The target is a nucleotidyltransferase domain-containing protein from Bacillaceae.

Target sequence: MYGLSQYSKGELTSIIMSHIDETLDDFDLDIKKIAIIGSRLYGNFHAESDLDIVIEYSGTEREDDVFHNLMEEPLYIDHIKVDFLPYWDLNGEGIGNRKHIVLFDDSYHYY

Starting nanobody, numbered sequentially along the chain: DVQLVESGGGLVQPGGSLRLSCAASESFFYMFKMAWYRQGPGEQRELVAVITRRGKANYADSVKGRFTISRDNAKNMVYLLMSNLRPEDTAVYYCNRDGRNPWGQGTQVTVSS

This is the structural model for those sequences.
């Protein structure tokens, strides 16, 4: 899947979520959505292209601080670097119209 | 799907203790704040205690010093140790994430002489 064929969506989500938990240990975050974006969704990626991951979150942490901490502790999956793109959900600029694959969606509120 | 199963309630005399348990079937439970709420007869549900993913706790003033919230992320469990119970602690107790639906059935705590 996306050049990572031995991993299910669930396995990718678990790896990513565990990394976020460890890397942002003292941060006050509420993860809202995790999604794959970028070239790996279009079939035009190189084998060594990064895996682009959007994180939409709420809470009190600044996007710059979240981004900085994630970049200081890189995650590799099958030697593929994961590029994290954090978006505070109240900014309204997360995934937008981009092609994406949802790995995690915090939708436990049903109407 | 999220399921929340509360247990450990019962009848206890004033001054007594109970330990409530909550089993959560939430994926990635370790990433989320959890809380205990209670609802007395004819009352609205009120927040009792909240615990962050790393175990920092906050309490309603009415229970500070008497109740302790804790969690076991490996087992997807949240606990509420209630000590020095008073009749006004009588309620159905619920665990929940941020007041979200669905709620569990709750566990009844009755403090009566």
């Amino acid at each position: 899947m996306y050049g990572l064929s031995q991993y299910s969506k669930g396995e990718l989500t678990s790896i990513i979520m565990s990394h976020i938990d460890e890397t942002l240990d003292d941060f006050d975050l509420d993860i809202k959505k995790i999604a794959i974006i970028g070239s790996r969704l279009y079939g035009n990626f190189h084998a060594e292209s990064d895996l682009d991951i959007v994180i939409e979150y709420s809470g009190t942490e600044r996007e710059d601080d979240v981004f900085h901490n994630l970049m200081e502790e890189p995650l590799y999956i099958d030697h593929i670097k994961v590029d994290f793109l954090p978006y505070w959900d109240l900014n309204g600029e997360g995934i937008g119209n981009r092609k994406h694959i949802v790995l995690f969606d915090d939708s436990y509120h049903y109407y | 799907d999220v399921q929340l199963v509360e247990s450990g309630g019962g009848l206890v005399q004033p001054g007594g203790s109970l330990r409530l348990s909550c089993a959560a079937s939430e994926s990635f439970f370790y990433m989320f704040k959890m809380a205990w709420y209670r609802q007395g007869p004819g009352e609205q549900r009120e927040l009792v205690a909240v615990i962050t993913r790393r175990g920092k706790a906050n309490y309603a003033d009415s229970v500070k010093g008497r109740f302790t919230i804790s969690r076991d992320n490996a087992k997807n469990m949240v606990y509420l140790l209630m000590s020095n119970l008073r009749p006004e602690d009588t309620a159905v107790y619920y665990c929940n994430r941020d007041g979200r639906n669905p709620w569990g059935q709750g566990t009844q705590v009755t403090v009566s002489s």

All structures and binding effects here are predictions from modelled interfaces, not measurements.

## Variant 1: two sites in CDR3

R97V+N101H replaces the binder's Arg97, which forms a salt bridge with target Asp106, and Asn101, which grazes target Tyr108 and His109. My prediction is that the pair weakens binding. The variant has no reliable pose. Valine cannot keep the salt bridge, a plausible cost, though the histidine may also contribute.

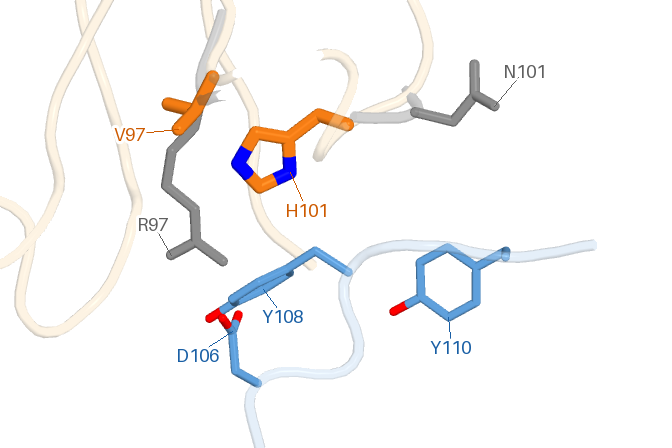
R97V+N101H on the earlier pose near target Asp106, Tyr108 and Tyr110, with old side chains gray, new ones orange and target residues blue. Here and below, any dashes link polar atoms that lie close in one sampled model; only those that persist from model to model count as bonds in the text.

## Variant 2: leucine in CDR1

F28L replaces the binder's Phe28, which rests against target helix residues Thr13, Ser14 and Met17 and strand residue Phe104. Set against the best design so far, the variant is predicted to be a much weaker binder. No dependable pose emerges. In this arrangement, the ring may span helix and strand in a way the smaller leucine cannot.

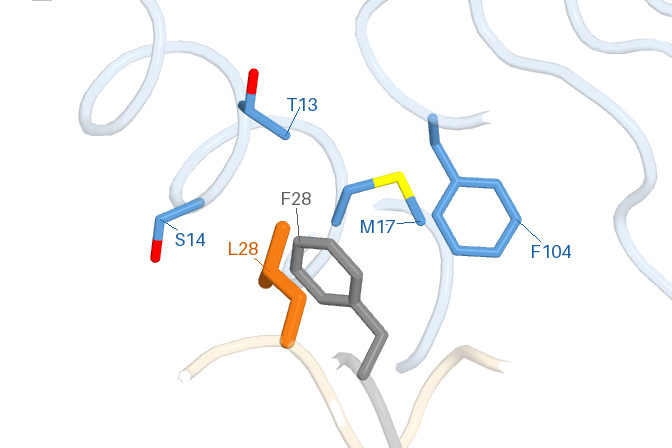
F28L with target Thr13, Ser14, Met17 and Phe104.

## Variant 3: leucine with a CDR2 tryptophan

F28L+R53W changes the same ring along with binder Arg53, which forms a salt bridge with target Asp21 and hydrogen bonds to the backbone of Leu24, Asp25 and Phe27. The replacements are predicted to reduce affinity, and the binder's placement is uncertain. Tryptophan cannot reproduce arginine's polar network, yet the drop is smaller than with F28L alone, which the contacts do not explain.

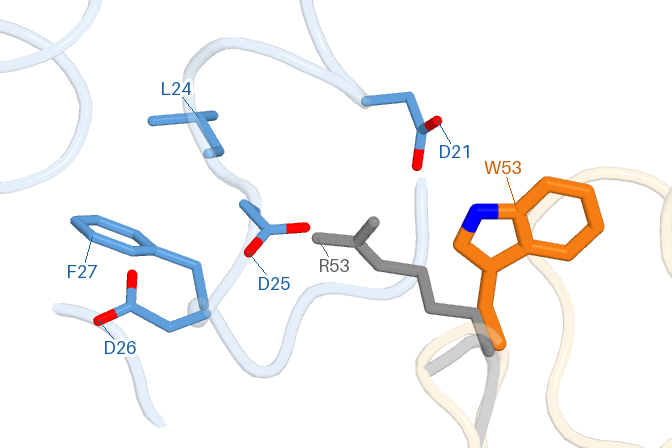
R53W on the earlier pose, with target Asp21 and Leu24 through Phe27.

## Variant 4: tyrosine in CDR2

R54Y replaces binder Arg54, which forms salt bridges with target Asp21 and Asp25, lies against Asp25 and hydrogen bonds to the Asp21 backbone. I expect this to weaken binding sharply. The model finds no convincing pose. Since this is a lone replacement, it suggests that the acidic patch needs a positive partner here.

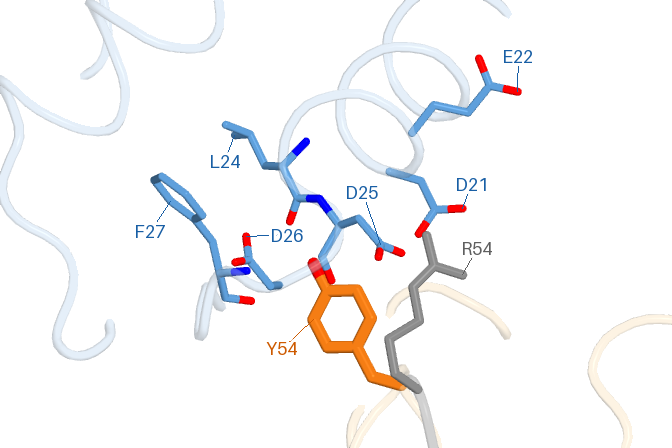
R54Y on the earlier pose, with target Asp21, Glu22 and Leu24 through Phe27.

## Variant 5: three sites along the helix

F28Y+Y30K+R53Q alters the binder's Phe28 on the helix and Phe104, its Tyr30 against target Asp21, and the Arg53 network. The variant is predicted to bind far more weakly than the best design so far, and its pose is unresolved. Glutamine can hydrogen bond but lacks the charge for a salt bridge. That may matter, but the three effects cannot be separated.

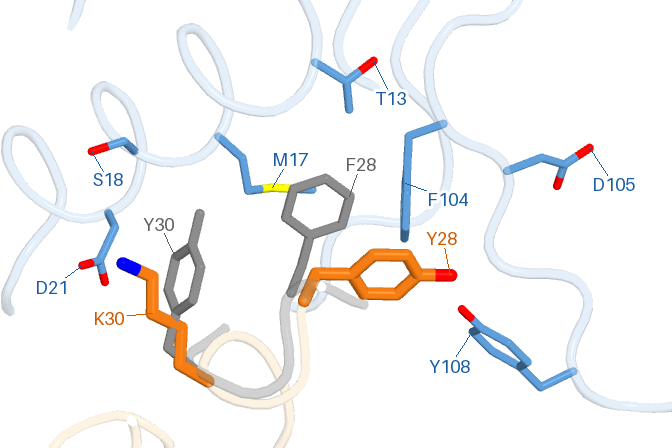
F28Y+Y30K on the earlier pose, with target residues including Thr13, Met17, Asp21 and Phe104.

## Variant 6: glutamate and serine

S27E+G99S changes binder Ser27 in CDR1 and Gly99 in CDR3, neither in lasting contact with the target. The replacements are predicted to be roughly neutral for affinity. The new side chains find no steady partners either, which probably explains the indifference. The starting design remains the best so far.

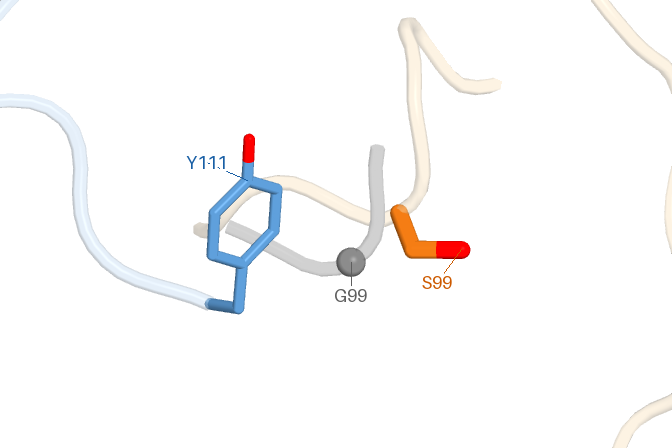
G99S with target Tyr111.

## Variant 7: serine and leucine

R53S+G99L replaces binder Arg53, with its salt bridge and backbone hydrogen bonds, and the noncontacting Gly99. My prediction is that binding weakens greatly. No trustworthy pose forms. Serine is uncharged and probably too short to reach arginine's partners, although leucine could also restrict the CDR3 loop.

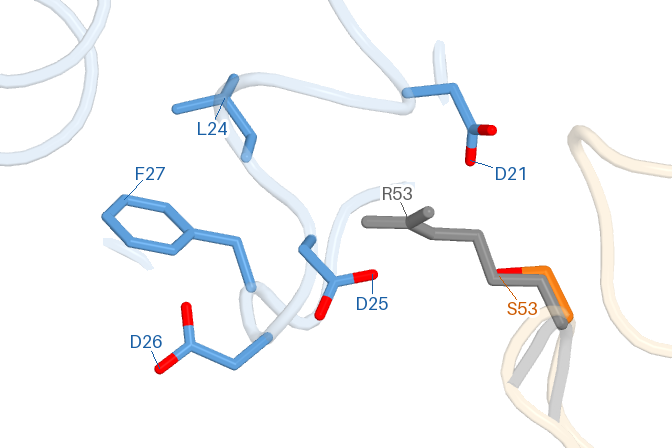
R53S on the earlier pose, with target Asp21 and Leu24 through Phe27.

## Variant 8: glutamate in CDR2

T52E replaces binder Thr52, which has no stable target contact. Against the best design so far, this variant is a much weaker binder by prediction, with no well-defined pose. The starting arrangement may accommodate a new negative charge poorly so near target Asp28.

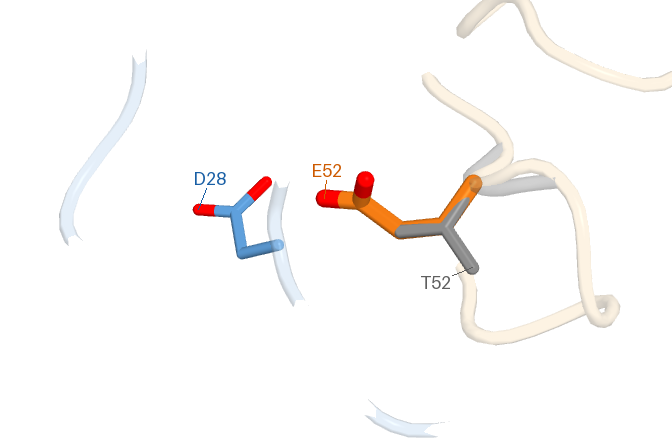
T52E on the earlier pose, with target Asp28.

## Variant 9: two partners of Asp21

Y30V+R53Y replaces binder Tyr30, which leans on target Asp21, and Arg53, which pairs with its charge. The replacements are predicted to reduce affinity severely, and the complex cannot be placed with confidence. Every variant lacking Arg53 has fared worse, suggesting that its charge matters, but none changes it alone.

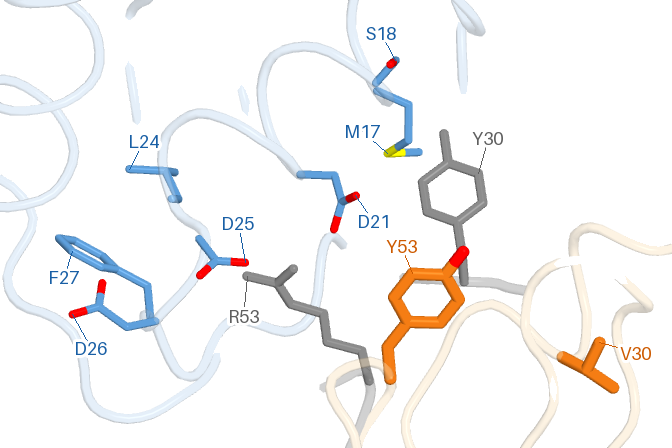
Y30V+R53Y on the earlier pose, with target residues including Met17, Asp21 and Asp25.

## Variant 10: one site in each CDR

M34W+T52E+D98V changes binder Met34 and Thr52, both without steady contacts, and Asp98, which sits near the like charge of target Asp30. I expect the combination to strengthen binding, and it becomes the best design so far.

The pose shifts. Val98 packs against target Tyr110, Trp34 makes no lasting contact, and Glu52 lies near the negative target Asp28. Binder Met31 gains Ile31 and Phe104, and binder Phe32 gains Asp106. Meanwhile, Phe28 leaves target Phe104, Lys33 loses its salt bridge to target Asp28, and Arg53 loses its bond to the Leu24 backbone.

Trading repulsion for nonpolar packing at position 98 is an appealing explanation, but no replacement is isolated. T52E, costly alone, is carried forward in this new setting.

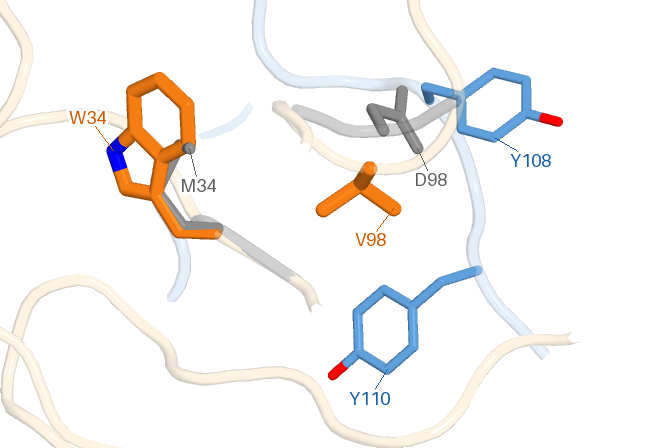
M34W+D98V with target Tyr108 and Tyr110, the old binder laid onto the new pose.

## Variant 11: methionine and two CDR2 sites

M31T+E52Y+N58F replaces binder Met31, nestled among target Met17, Asp21, Ile31 and Phe104; Glu52, near Asp28; and Asn58, which brushes Tyr110. The variant is predicted to be a far weaker binder than the best design so far. It yields no reliable pose. Short, polar threonine probably cannot fill methionine's largely hydrophobic site, though either added ring could also interfere.

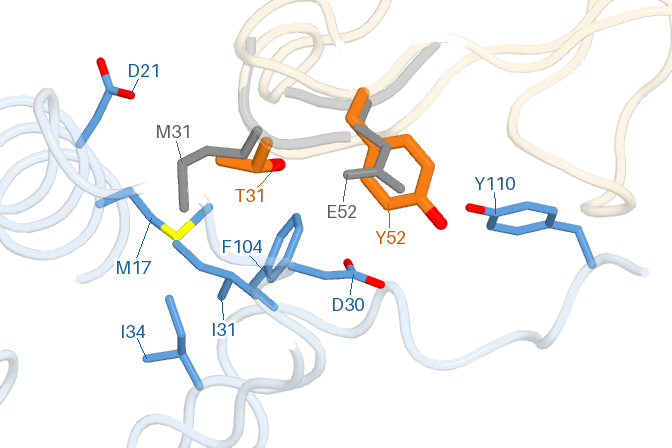
M31T+E52Y on the earlier pose, with target residues including Met17, Asp21, Ile31 and Phe104.

## Variant 12: charges at 34 and 98

W34R+V98E replaces binder Trp34, which has no steady target contact, and Val98, which rests on target Tyr110. The replacements are predicted to reduce affinity. Neither new residue holds a contact, and the pose shifts: the three interactions lost in variant 10 return, while those gained by Met31 and Phe32 disappear. This suggests that Trp34, Val98 or both support the newer arrangement.

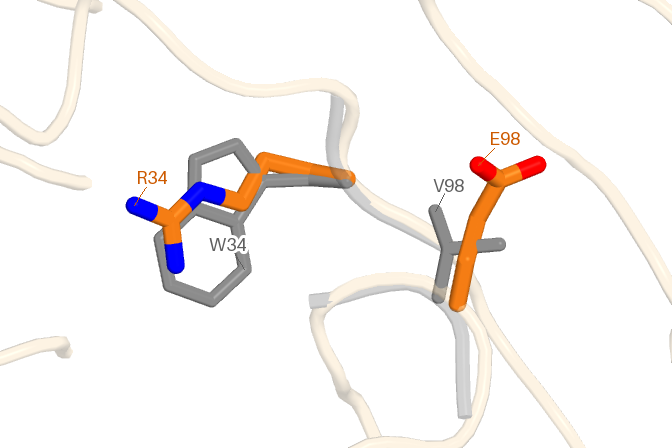
W34R+V98E, with the old binder laid onto the new pose and no target residue close enough to draw.

## Variant 13: positions 32 and 100

F32Y+R100L changes binder Phe32, against target Phe104 and Asp106, and Arg100, which forms a salt bridge with Asp106, packs against Asp106 and Tyr108, and hydrogen bonds to the Asp105 backbone. My prediction is that binding strengthens, so both are carried forward. Tyr32 keeps the same partners, while Leu100 has no steady ones. A hydroxyl may suit the polar surroundings of Asp106, but the contacts do not account for the gain.

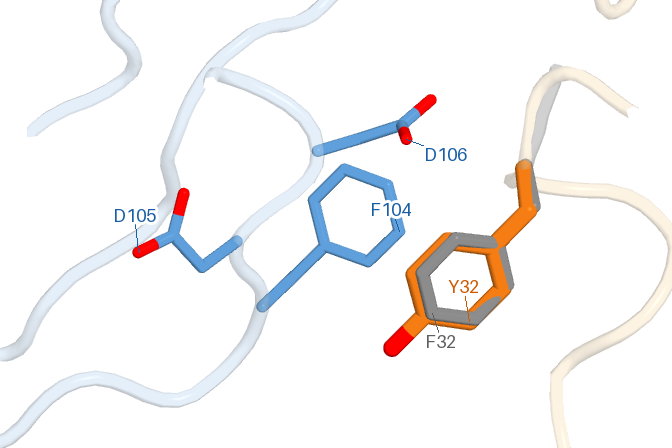
F32Y with target Phe104, Asp105 and Asp106.

## Variant 14: position 28 again

F28L replaces binder Phe28, which now touches target Thr13, Ser14 and Met17. Set against the best design so far, the variant is predicted to be a stronger binder and takes its place. Leu28 contacts only Met17. The contrast with variant 2 may reflect the shifted pose: the ring has already left Phe104, so a smaller hydrophobic side chain could suffice. Why it is actually preferred remains unclear.

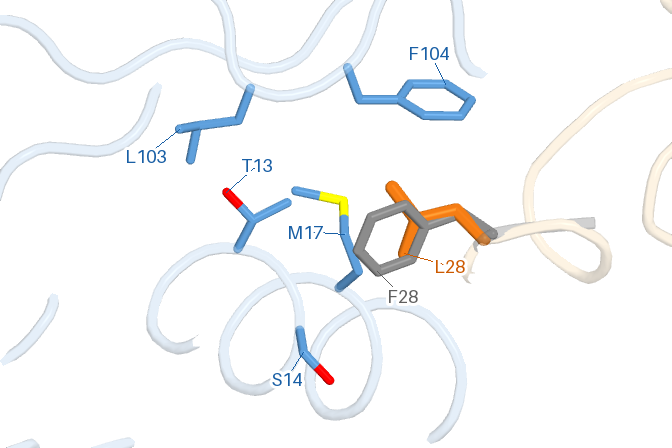
F28L with target Thr13, Ser14, Met17, Leu103 and Phe104.

## Variant 15: neighbors in CDR3

L100R+N101V replaces binder Leu100, now just skimming target Tyr108, and Asn101, which has no steady contact. The replacements are predicted to enhance affinity, and both are kept. The restored Arg100 hydrogen bonds to the Asp105 backbone and lies against Tyr108, while Val101 makes no lasting contact. Arginine's reach may help, but variant 13 improved while removing it, so valine could matter too, perhaps through loop shape.

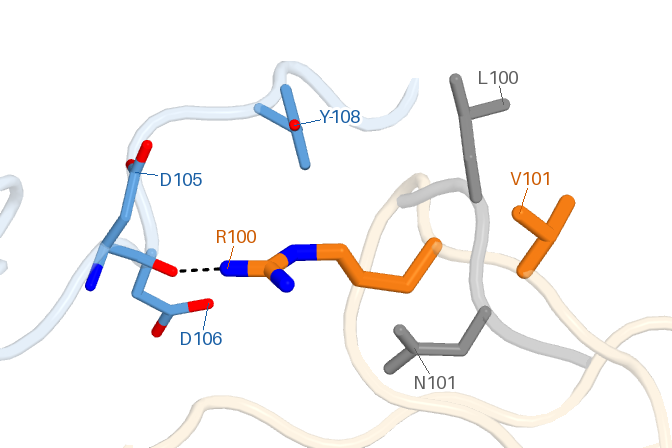
L100R+N101V with target Asp105, Asp106 and Tyr108.

## Variant 16: positions 32 and 98

Y32F+V98L changes binder Tyr32, against target Phe104 and Asp106, and Val98, against Tyr110. I expect these to weaken binding greatly. Phe32 retains its partners, but Leu98 only grazes Asp106, Tyr108, His109 and Tyr110. Binder Arg97 gains a hydrogen bond to the Asp105 backbone and Arg100 a salt bridge with Asp105, apparently without compensating. Poorer packing at 98, the missing hydroxyl at 32, or both may be responsible.

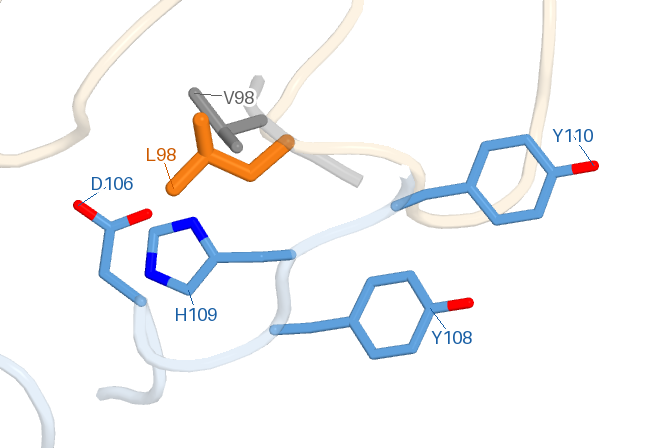
V98L with target Asp106, Tyr108, His109 and Tyr110.

## What this target wants

The best design overall is variant 15, carrying F28L+F32Y+M34W+T52E+D98V+N101V. It is predicted to bind far better than the start, with a confidently modelled interface.

Final sequence: DVQLVESGGGLVQPGGSLRLSCAASESLFYMYKWAWYRQGPGEQRELVAVIERRGKANYADSVKGRFTISRDNAKNMVYLLMSNLRPEDTAVYYCNRVGRVPWGQGTQVTVSS

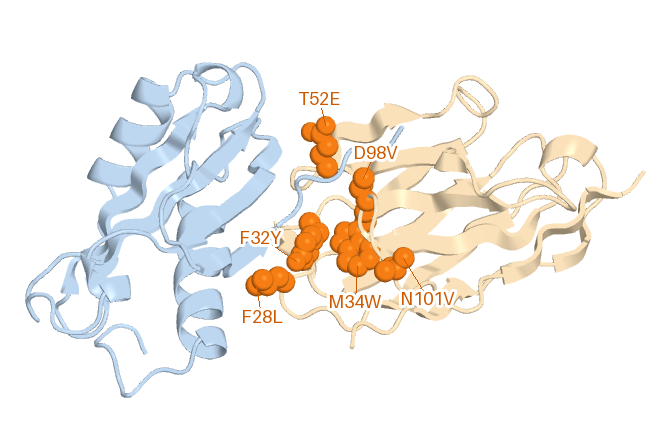
The final complex, with the target pale blue, the binder pale orange and side chains that differ from the start as orange spheres.

The predictions favor positive charge facing the target's acidic residues. Binder Arg53 and Arg54 pair with Asp21, Arg54 also pairs with Asp25, and Lys33, never varied, bridges to Asp30 and Asp106. Arg100 reaches the Asp105 backbone and Tyr108, though its necessity is less certain.

They also favor well-fitted nonpolar and aromatic side chains: binder Leu28 and Met31 on target Met17, Tyr30 on Asp21, and Met31 and Tyr32 on Phe104. Compact Val98 joins binder Leu47 and Val50 against target Tyr110, with Trp34 possibly supporting the pose indirectly.

The predictions argue against removing Arg54 and, on evidence from combined replacements, against losing Arg53 or Arg97, shortening Met31, or putting an acid or a larger side chain at 98. Positions 28 and 52 depend on context, so a replacement rejected in one pose is worth testing again in another.